# Nanobody design against a cold-shock protein

The target is a cold-shock protein from Alphaproteobacteria, a member of a family of small proteins that bind single-stranded nucleic acids.

Target sequence: MSSKGAVKWFNSQKGYGFIQPDDGGKDVFVHISAVERAGLSGLADGQKIAYELVTERGKTSAANLELL

The site was a β-sheet face carrying the aromatic residues W9, Y16, F18 and F29, bordered by the lysines K14 and K59. All structures and outcomes described here were predicted by a model, and none was measured experimentally.

Starting nanobody: QVQLVETGGGLVQTGGSLRLSCKASGRALSIVATGWFRQAPGKERDFVAKILHFDGSTTYADSVKGRFTISRDNASNMVYLLMNNLKPEDTAVYYCAATLTYSDDLTLEKYYDYWGQGTQVTVSS

The predicted pose of the binder on its target:
Amino acid sequence: MSSKGAVKWFNSQKGYGFIQPDDGGKDVFVHISAVERAGLSGLADGQKIAYELVTERGKTSAANLELL
Amino acid sequence: QVQLVETGGGLVQTGGSLRLSCKASGRALSIVATGWFRQAPGKERDFVAKILHFDGSTTYADSVKGRFTISRDNASNMVYLLMNNLKPEDTAVYYCAATLTYSDDLTLEKYYDYWGQGTQVTVSS
């Protein structure tokens, strides 16, 4: 089940950013590797986006990004 | 990737102060969080403090709240631990650690991938 939100900010030089979920939950971390895997070079502030939460080694992040 | 070097340890009397420094190099801009941990002889490595690089927020272990301050200087890629009112139980090897990924609970050492070699702090009575 994919989630939806808006990019809060993304910094390509640092290589990460955060998505603000539409449902008002905690901001979701997004690493540049997930952005590149989606065929994107970065994310713009406010961009509406669909994503899935993935947990690896106790760390949760956004994956399977799709611009809306 | 990231290299971390701690400095500033030493011998100090009870009630004294020290400032530890952690210099990050390599992919230092990509650091999400820096934490300080400490290990006393015969004990496990315990969390002391952390700072999130993107918003500056800090978290402290209960045993050091009000006495220790973690801070960060973006320009120099330095993270500091100012330790005031030191006690003999603060004696330990202090390590700085960094992670390039985020977790809700960055107080556990298993979430940090890069570690310095440690600096000894000895607090005499």

Residues are numbered sequentially along each chain, not by an antibody scheme. Each round applied swaps to the template, the best design so far, and was compared with it. Swaps always refer to the binder.

Round 1. L100W and Y102S changed CDR3, where L100 had grazed target F29 and H31, and Y102 had packed against target F18 and F29. The result was a large predicted loss. The variant had no reliable pose, plausibly because serine cannot cover an aromatic patch, although the added tryptophan may also have interfered.

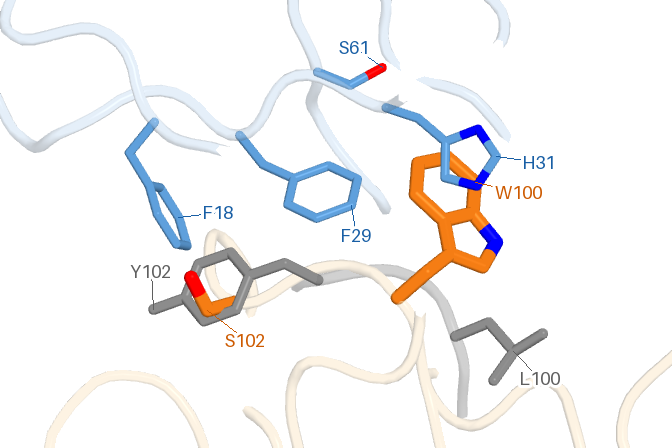
Y102S and L100W near target F18, F29 and H31, with old side chains gray, new ones orange and target residues blue. In every panel, a dashed line is a polar contact in that particular model; the description keeps to bonds found in a majority of the models.

Round 2. L100V shortened the same lightly touching leucine, and Y111N replaced a CDR3 tyrosine that lay against target K59 and hydrogen-bonded to it through the backbone. The modelled interaction got weaker. V100 still brushed the target and N111 kept the backbone bond, but the packing on K59 disappeared, as did binder S30's bond to target K14. Asparagine probably covers the lysine's hydrocarbon stem poorly.

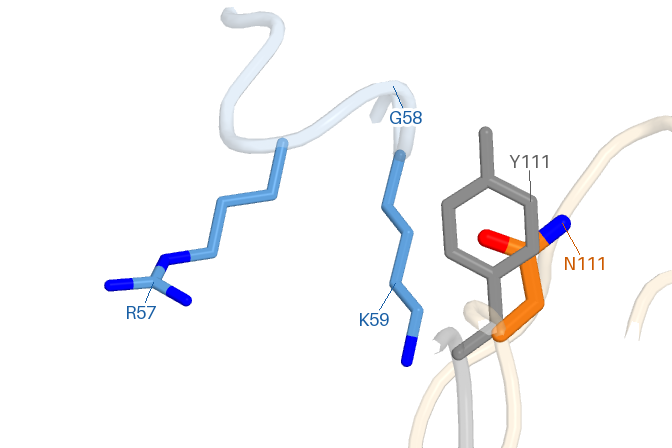
Y111N beside target R57, G58 and K59.

Round 3. I31Y altered a CDR1 residue whose backbone bonded to target Y16, while Y111E replaced the tyrosine on target K59. The pair was predicted to be very harmful. No dependable pose emerged, so an acid near the lysine was evidently not enough to offset whatever the swaps disturbed.

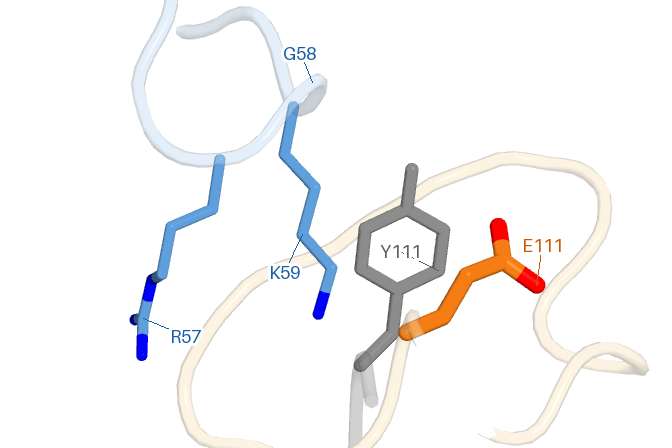
Y111E with target R57, G58 and K59.

Round 4. S30D replaced the CDR1 serine bonded to the backbone of target K14, and Y102R replaced the ring on target F18 and F29. This variant was predicted to bind far more weakly. Its placement was uncertain, and either new charge may have been costly to bury.

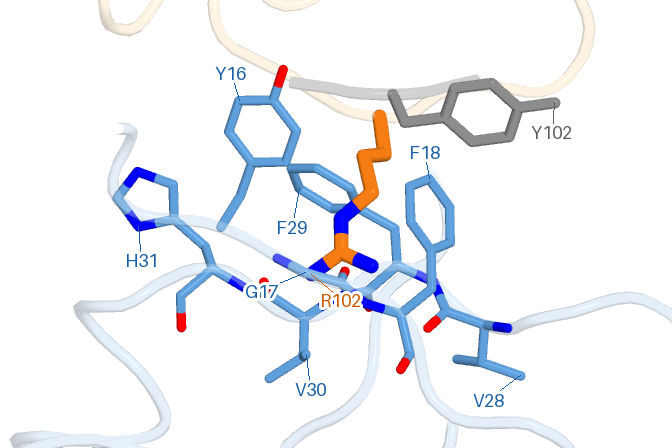
Y102R, laid onto the template's pose, near target Y16, F18, F29 and H31.

Round 5. L29Q changed a CDR1 leucine that skimmed target Q13 and K14, and Y102I changed the tyrosine on the aromatic patch. A large predicted loss followed. The model could not place the binder with confidence, hinting that a branched nonpolar side chain is no substitute for the ring, though L29Q may share the blame.

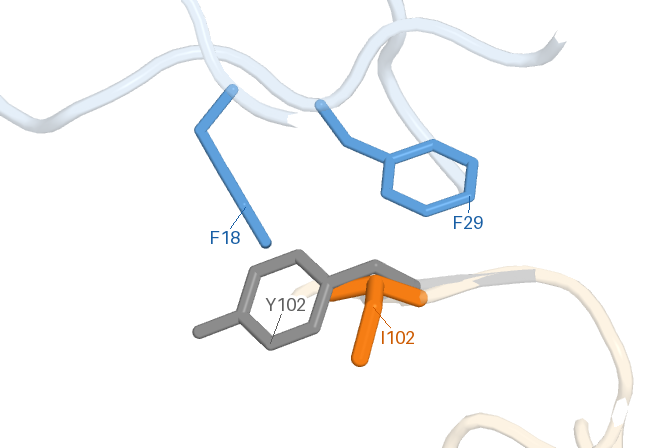
Y102I, overlaid on the template's pose, with target F18 and F29.

Round 6. T99Y replaced a CDR3 threonine hydrogen-bonded to target K59, and Y102D put an acid where tyrosine had met target F18 and F29. The swaps were predicted to be strongly deleterious. No pose was trustworthy, perhaps because both the lysine contact and the aromatic packing were upset.

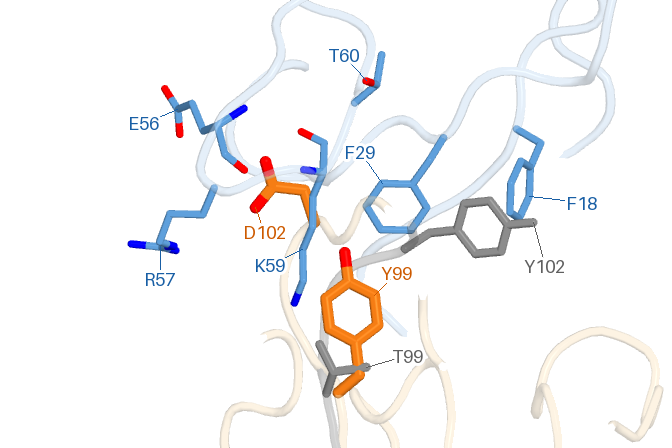
Y102D and T99Y, placed on the template's pose, near target F18, F29 and K59.

Round 7. S30N and I31W enlarged the CDR1 neighbors that bonded to target K14 and Y16, respectively. The modelled interaction weakened. The binder's position was unresolved, and the extra bulk may have shifted a loop that relied on close backbone contacts.

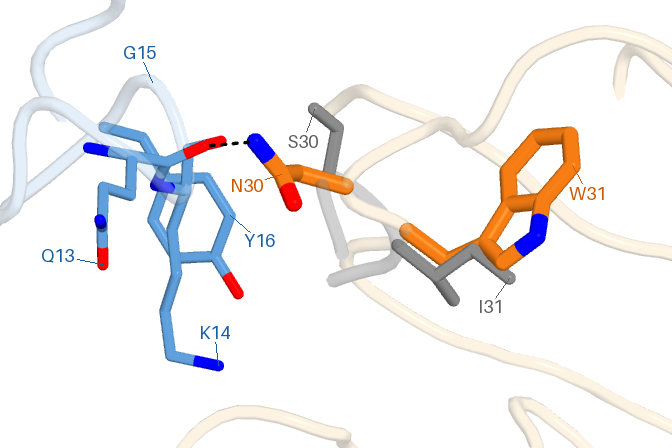
S30N and I31W beside target Q13, K14 and Y16.

Round 8. S30D again replaced the serine at target K14, this time with V32Y, at a CDR1 valine nestled against target Y16 and F29. Predicted binding fell sharply. No convincing pose was found; tyrosine may be too large for the valine's space, but the aspartate's effect could not be separated out.

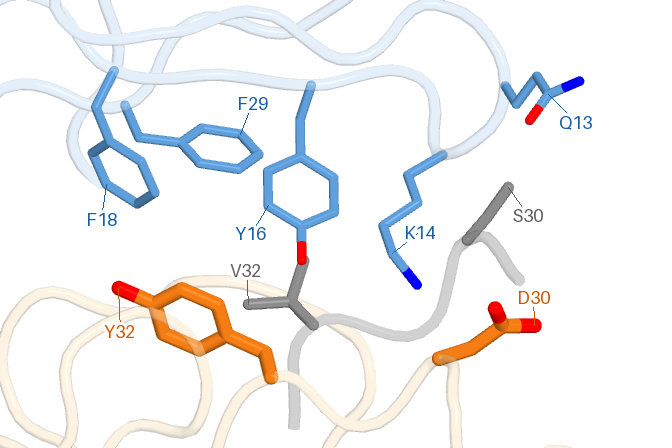
V32Y and S30D near target K14, Y16 and F29.

Round 9. L29Y replaced the leucine skimming target Q13 and K14, and S30N replaced the serine bonded to that lysine's backbone. The combination was predicted to be harmful. Y29 packed against both target residues and N30 kept the hydrogen bond, so the contacts did not explain the loss.

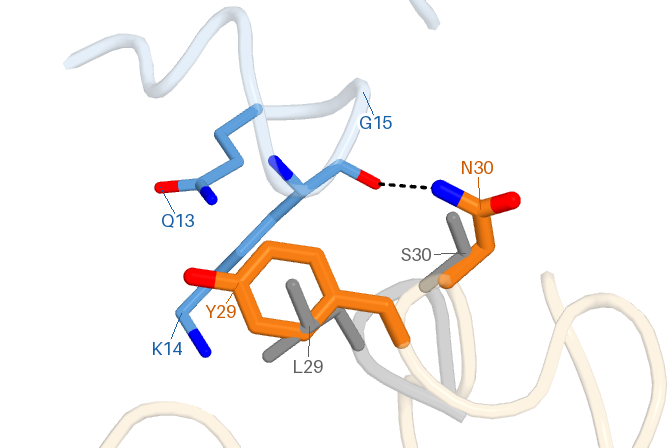
S30N and L29Y beside target Q13, K14 and G15.

Round 10. L29Y, at the edge by target Q13 and K14, was paired with F54Y, at a CDR2 ring resting on target W9, Y16 and F18. The variant was predicted to bind more weakly. Its pose was unreliable. A hydroxyl might be unwelcome in that aromatic cluster, but L29Y had also been part of the previous loss.

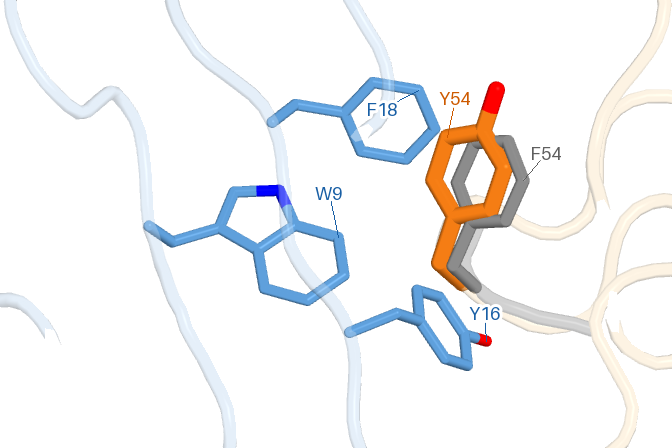
F54Y with target W9, Y16 and F18.

Round 11. L29F put another ring in place of the leucine by target Q13 and K14, and T101G removed a CDR3 side chain where threonine had bonded to target K59. This was a predicted gain, and the variant became the template. Binder F29 packed on target Q13, G101 only grazed target F29 and K59, and binder Y102 gained a backbone-to-backbone hydrogen bond with target T60. Glycine may have let CDR3 settle differently, though neither swap was tested alone.

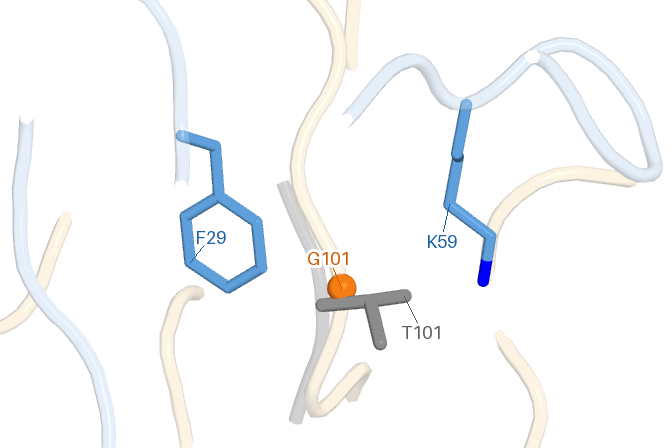
T101G near target F29 and K59.

Round 12. F29W enlarged the binder ring on target Q13, and G101R added a long cation where glycine had grazed target F29 and K59. The modelled interaction got much weaker. The pose became uncertain, possibly through repulsion between the arginine and K59 or crowding in CDR1.

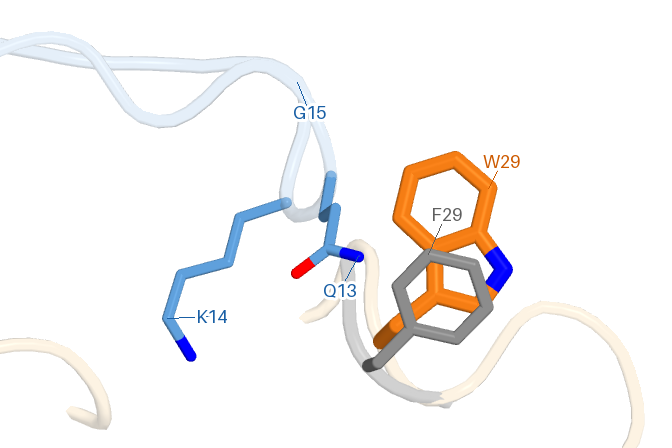
Binder F29W, laid onto the template's pose, beside target Q13, K14 and G15.

Round 13. E109T and K110E changed CDR3 residues that had no lasting contact with the target. They were predicted to be neutral, and the template was kept. Neither new residue engaged the target, which probably explains the tolerance, although binder Y102 lost its bond to target T60.

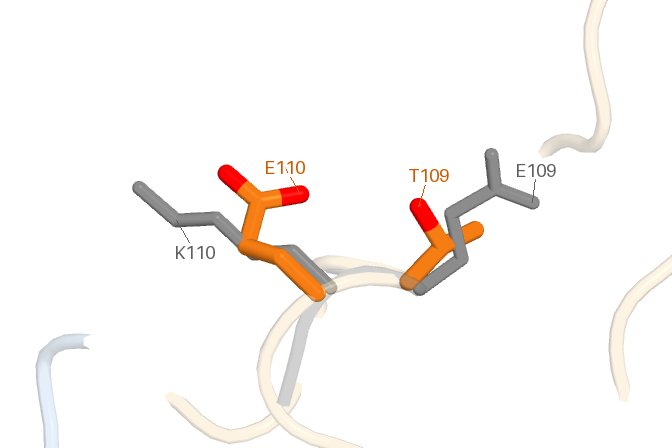
K110E and E109T, with no target residue close enough to be drawn.

Round 14. G101W filled the position near target F29 and K59, while K110E again replaced the uninvolved lysine. Predicted binding was about the same, so the template stayed. W101 packed on target F29, H31 and K59, and the E110 backbone bonded to target R57. However, binder Y102's bond to T60 and binder S103's packing on K59 were lost, so the changes may have cancelled out.

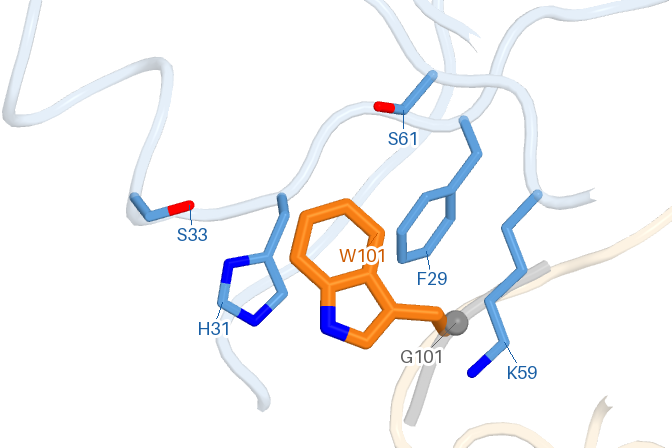
G101W among target F29, H31 and K59.

Round 15. V32P replaced the valine on target Y16 and F29. Y102F removed the hydroxyl from the tyrosine that covered target F18 and F29 and bonded to T60. The predicted loss was large. The model gave no firm pose, and proline may have distorted CDR1.

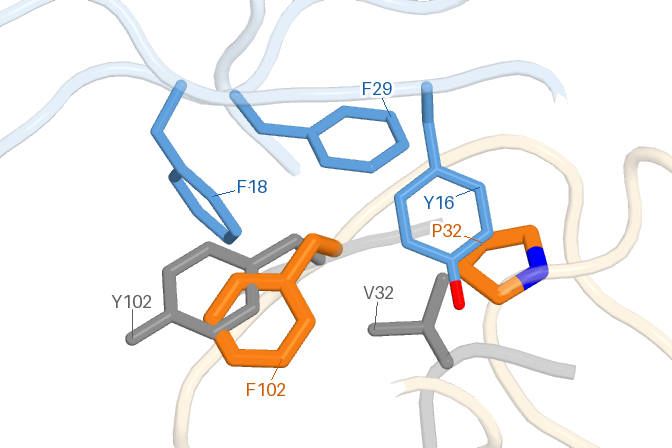
Y102F and V32P near target Y16, F18 and F29.

Round 16. Y102F, on the same aromatic patch, came with I31F, at the residue whose backbone bonded to target Y16. These swaps were predicted to be deleterious. F102 still packed on target F18 and F29, but its T60 bond was gone, and F31 merely brushed Y16. Keeping the ring apparently preserved the packing without securing the surrounding backbone contacts.

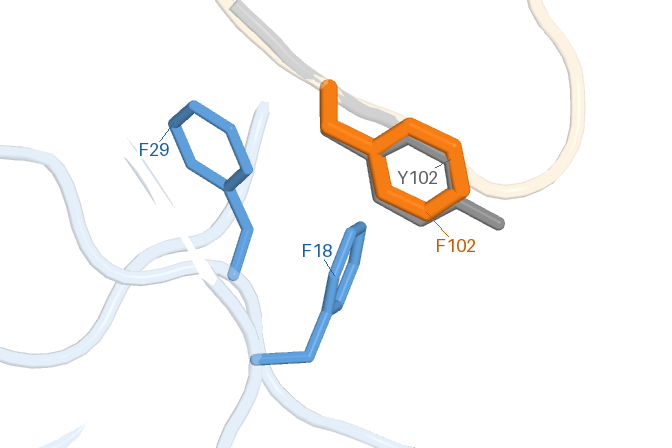
Y102F against target F18 and F29.

Round 17. S30T and I31P changed the CDR1 pair bonded to target K14 and Y16. The variant was predicted to bind much more weakly. Both bonds gave way to glancing contacts, and binder Y102 lost its T60 bond, though the binder K110 backbone gained one to target R57. Proline lacks a backbone NH and restricts loop shape, which may explain the CDR1 losses.

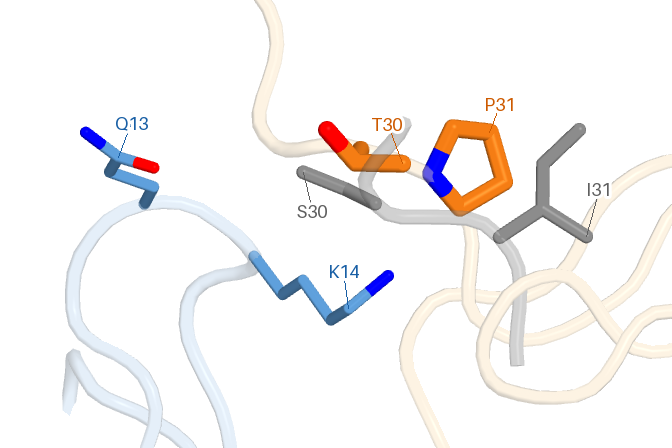
S30T and I31P beside target Q13 and K14.

Round 18. D55N neutralized a CDR2 residue with no persistent target contact. Y111L replaced the tyrosine that, in this template, packed on target G58 and bonded to K59 through its backbone. The pair was predicted to be beneficial and was carried forward. L111 kept both contacts and N55 made no steady ones, so the contacts left the gain unexplained. Leucine did seem to supply enough nonpolar surface here.

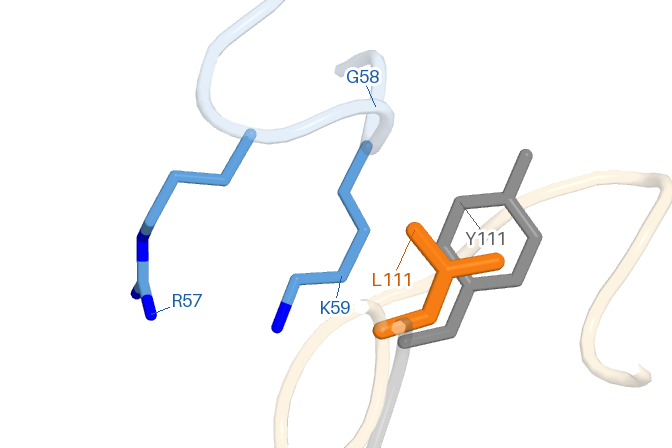
Y111L beside target R57, G58 and K59.

The best design came from round 18 and carried L29F, D55N, T101G and Y111L. It was predicted to bind far more tightly than the starting nanobody, with moderate confidence in the modelled interface.

Final nanobody: QVQLVETGGGLVQTGGSLRLSCKASGRAFSIVATGWFRQAPGKERDFVAKILHFNGSTTYADSVKGRFTISRDNASNMVYLLMNNLKPEDTAVYYCAATLGYSDDLTLEKLYDYWGQGTQVTVSS

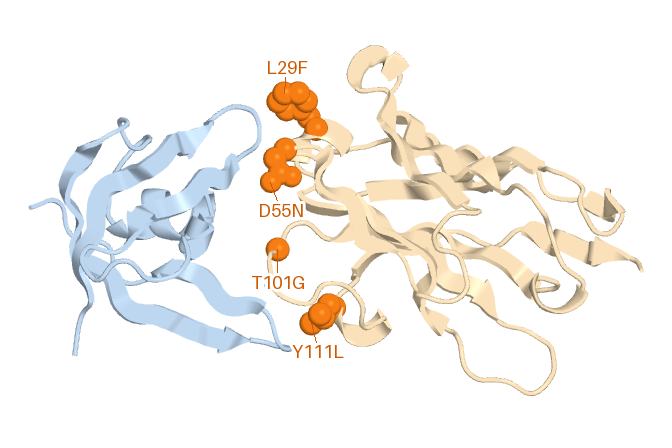
The final complex, with the target pale blue, the binder pale orange and side chains that differ from the start as orange spheres.

The predictions favored nonpolar cover for the target's aromatic face: binder F54 on W9, Y16 and F18, compact V32 on Y16 and F29, and Y102 on F18 and F29. Every variant that changed one of these binder residues lost ground, although each also carried a second swap. At the CDR1 edge, they favored phenylalanine at 29 against target Q13, serine at 30 bonded to the backbone of target K14, and keeping isoleucine at 31.

The target's basic rim was met by polar and acidic CDR3 residues. In the final model, binder T99 bonded to K59, S103 bonded to the G58 backbone, D104 formed a salt bridge with K26, and D113 paired with R57 and K59. Nonpolar leucine suited binder position 111, beside target G58. Glycine was retained at 101, where tryptophan was also tolerated alongside K110E.

The predictions argued against replacing Y102, adding bulk or proline at binder positions 30 to 32, placing asparagine or glutamate at 111, and bringing arginine close to target K59.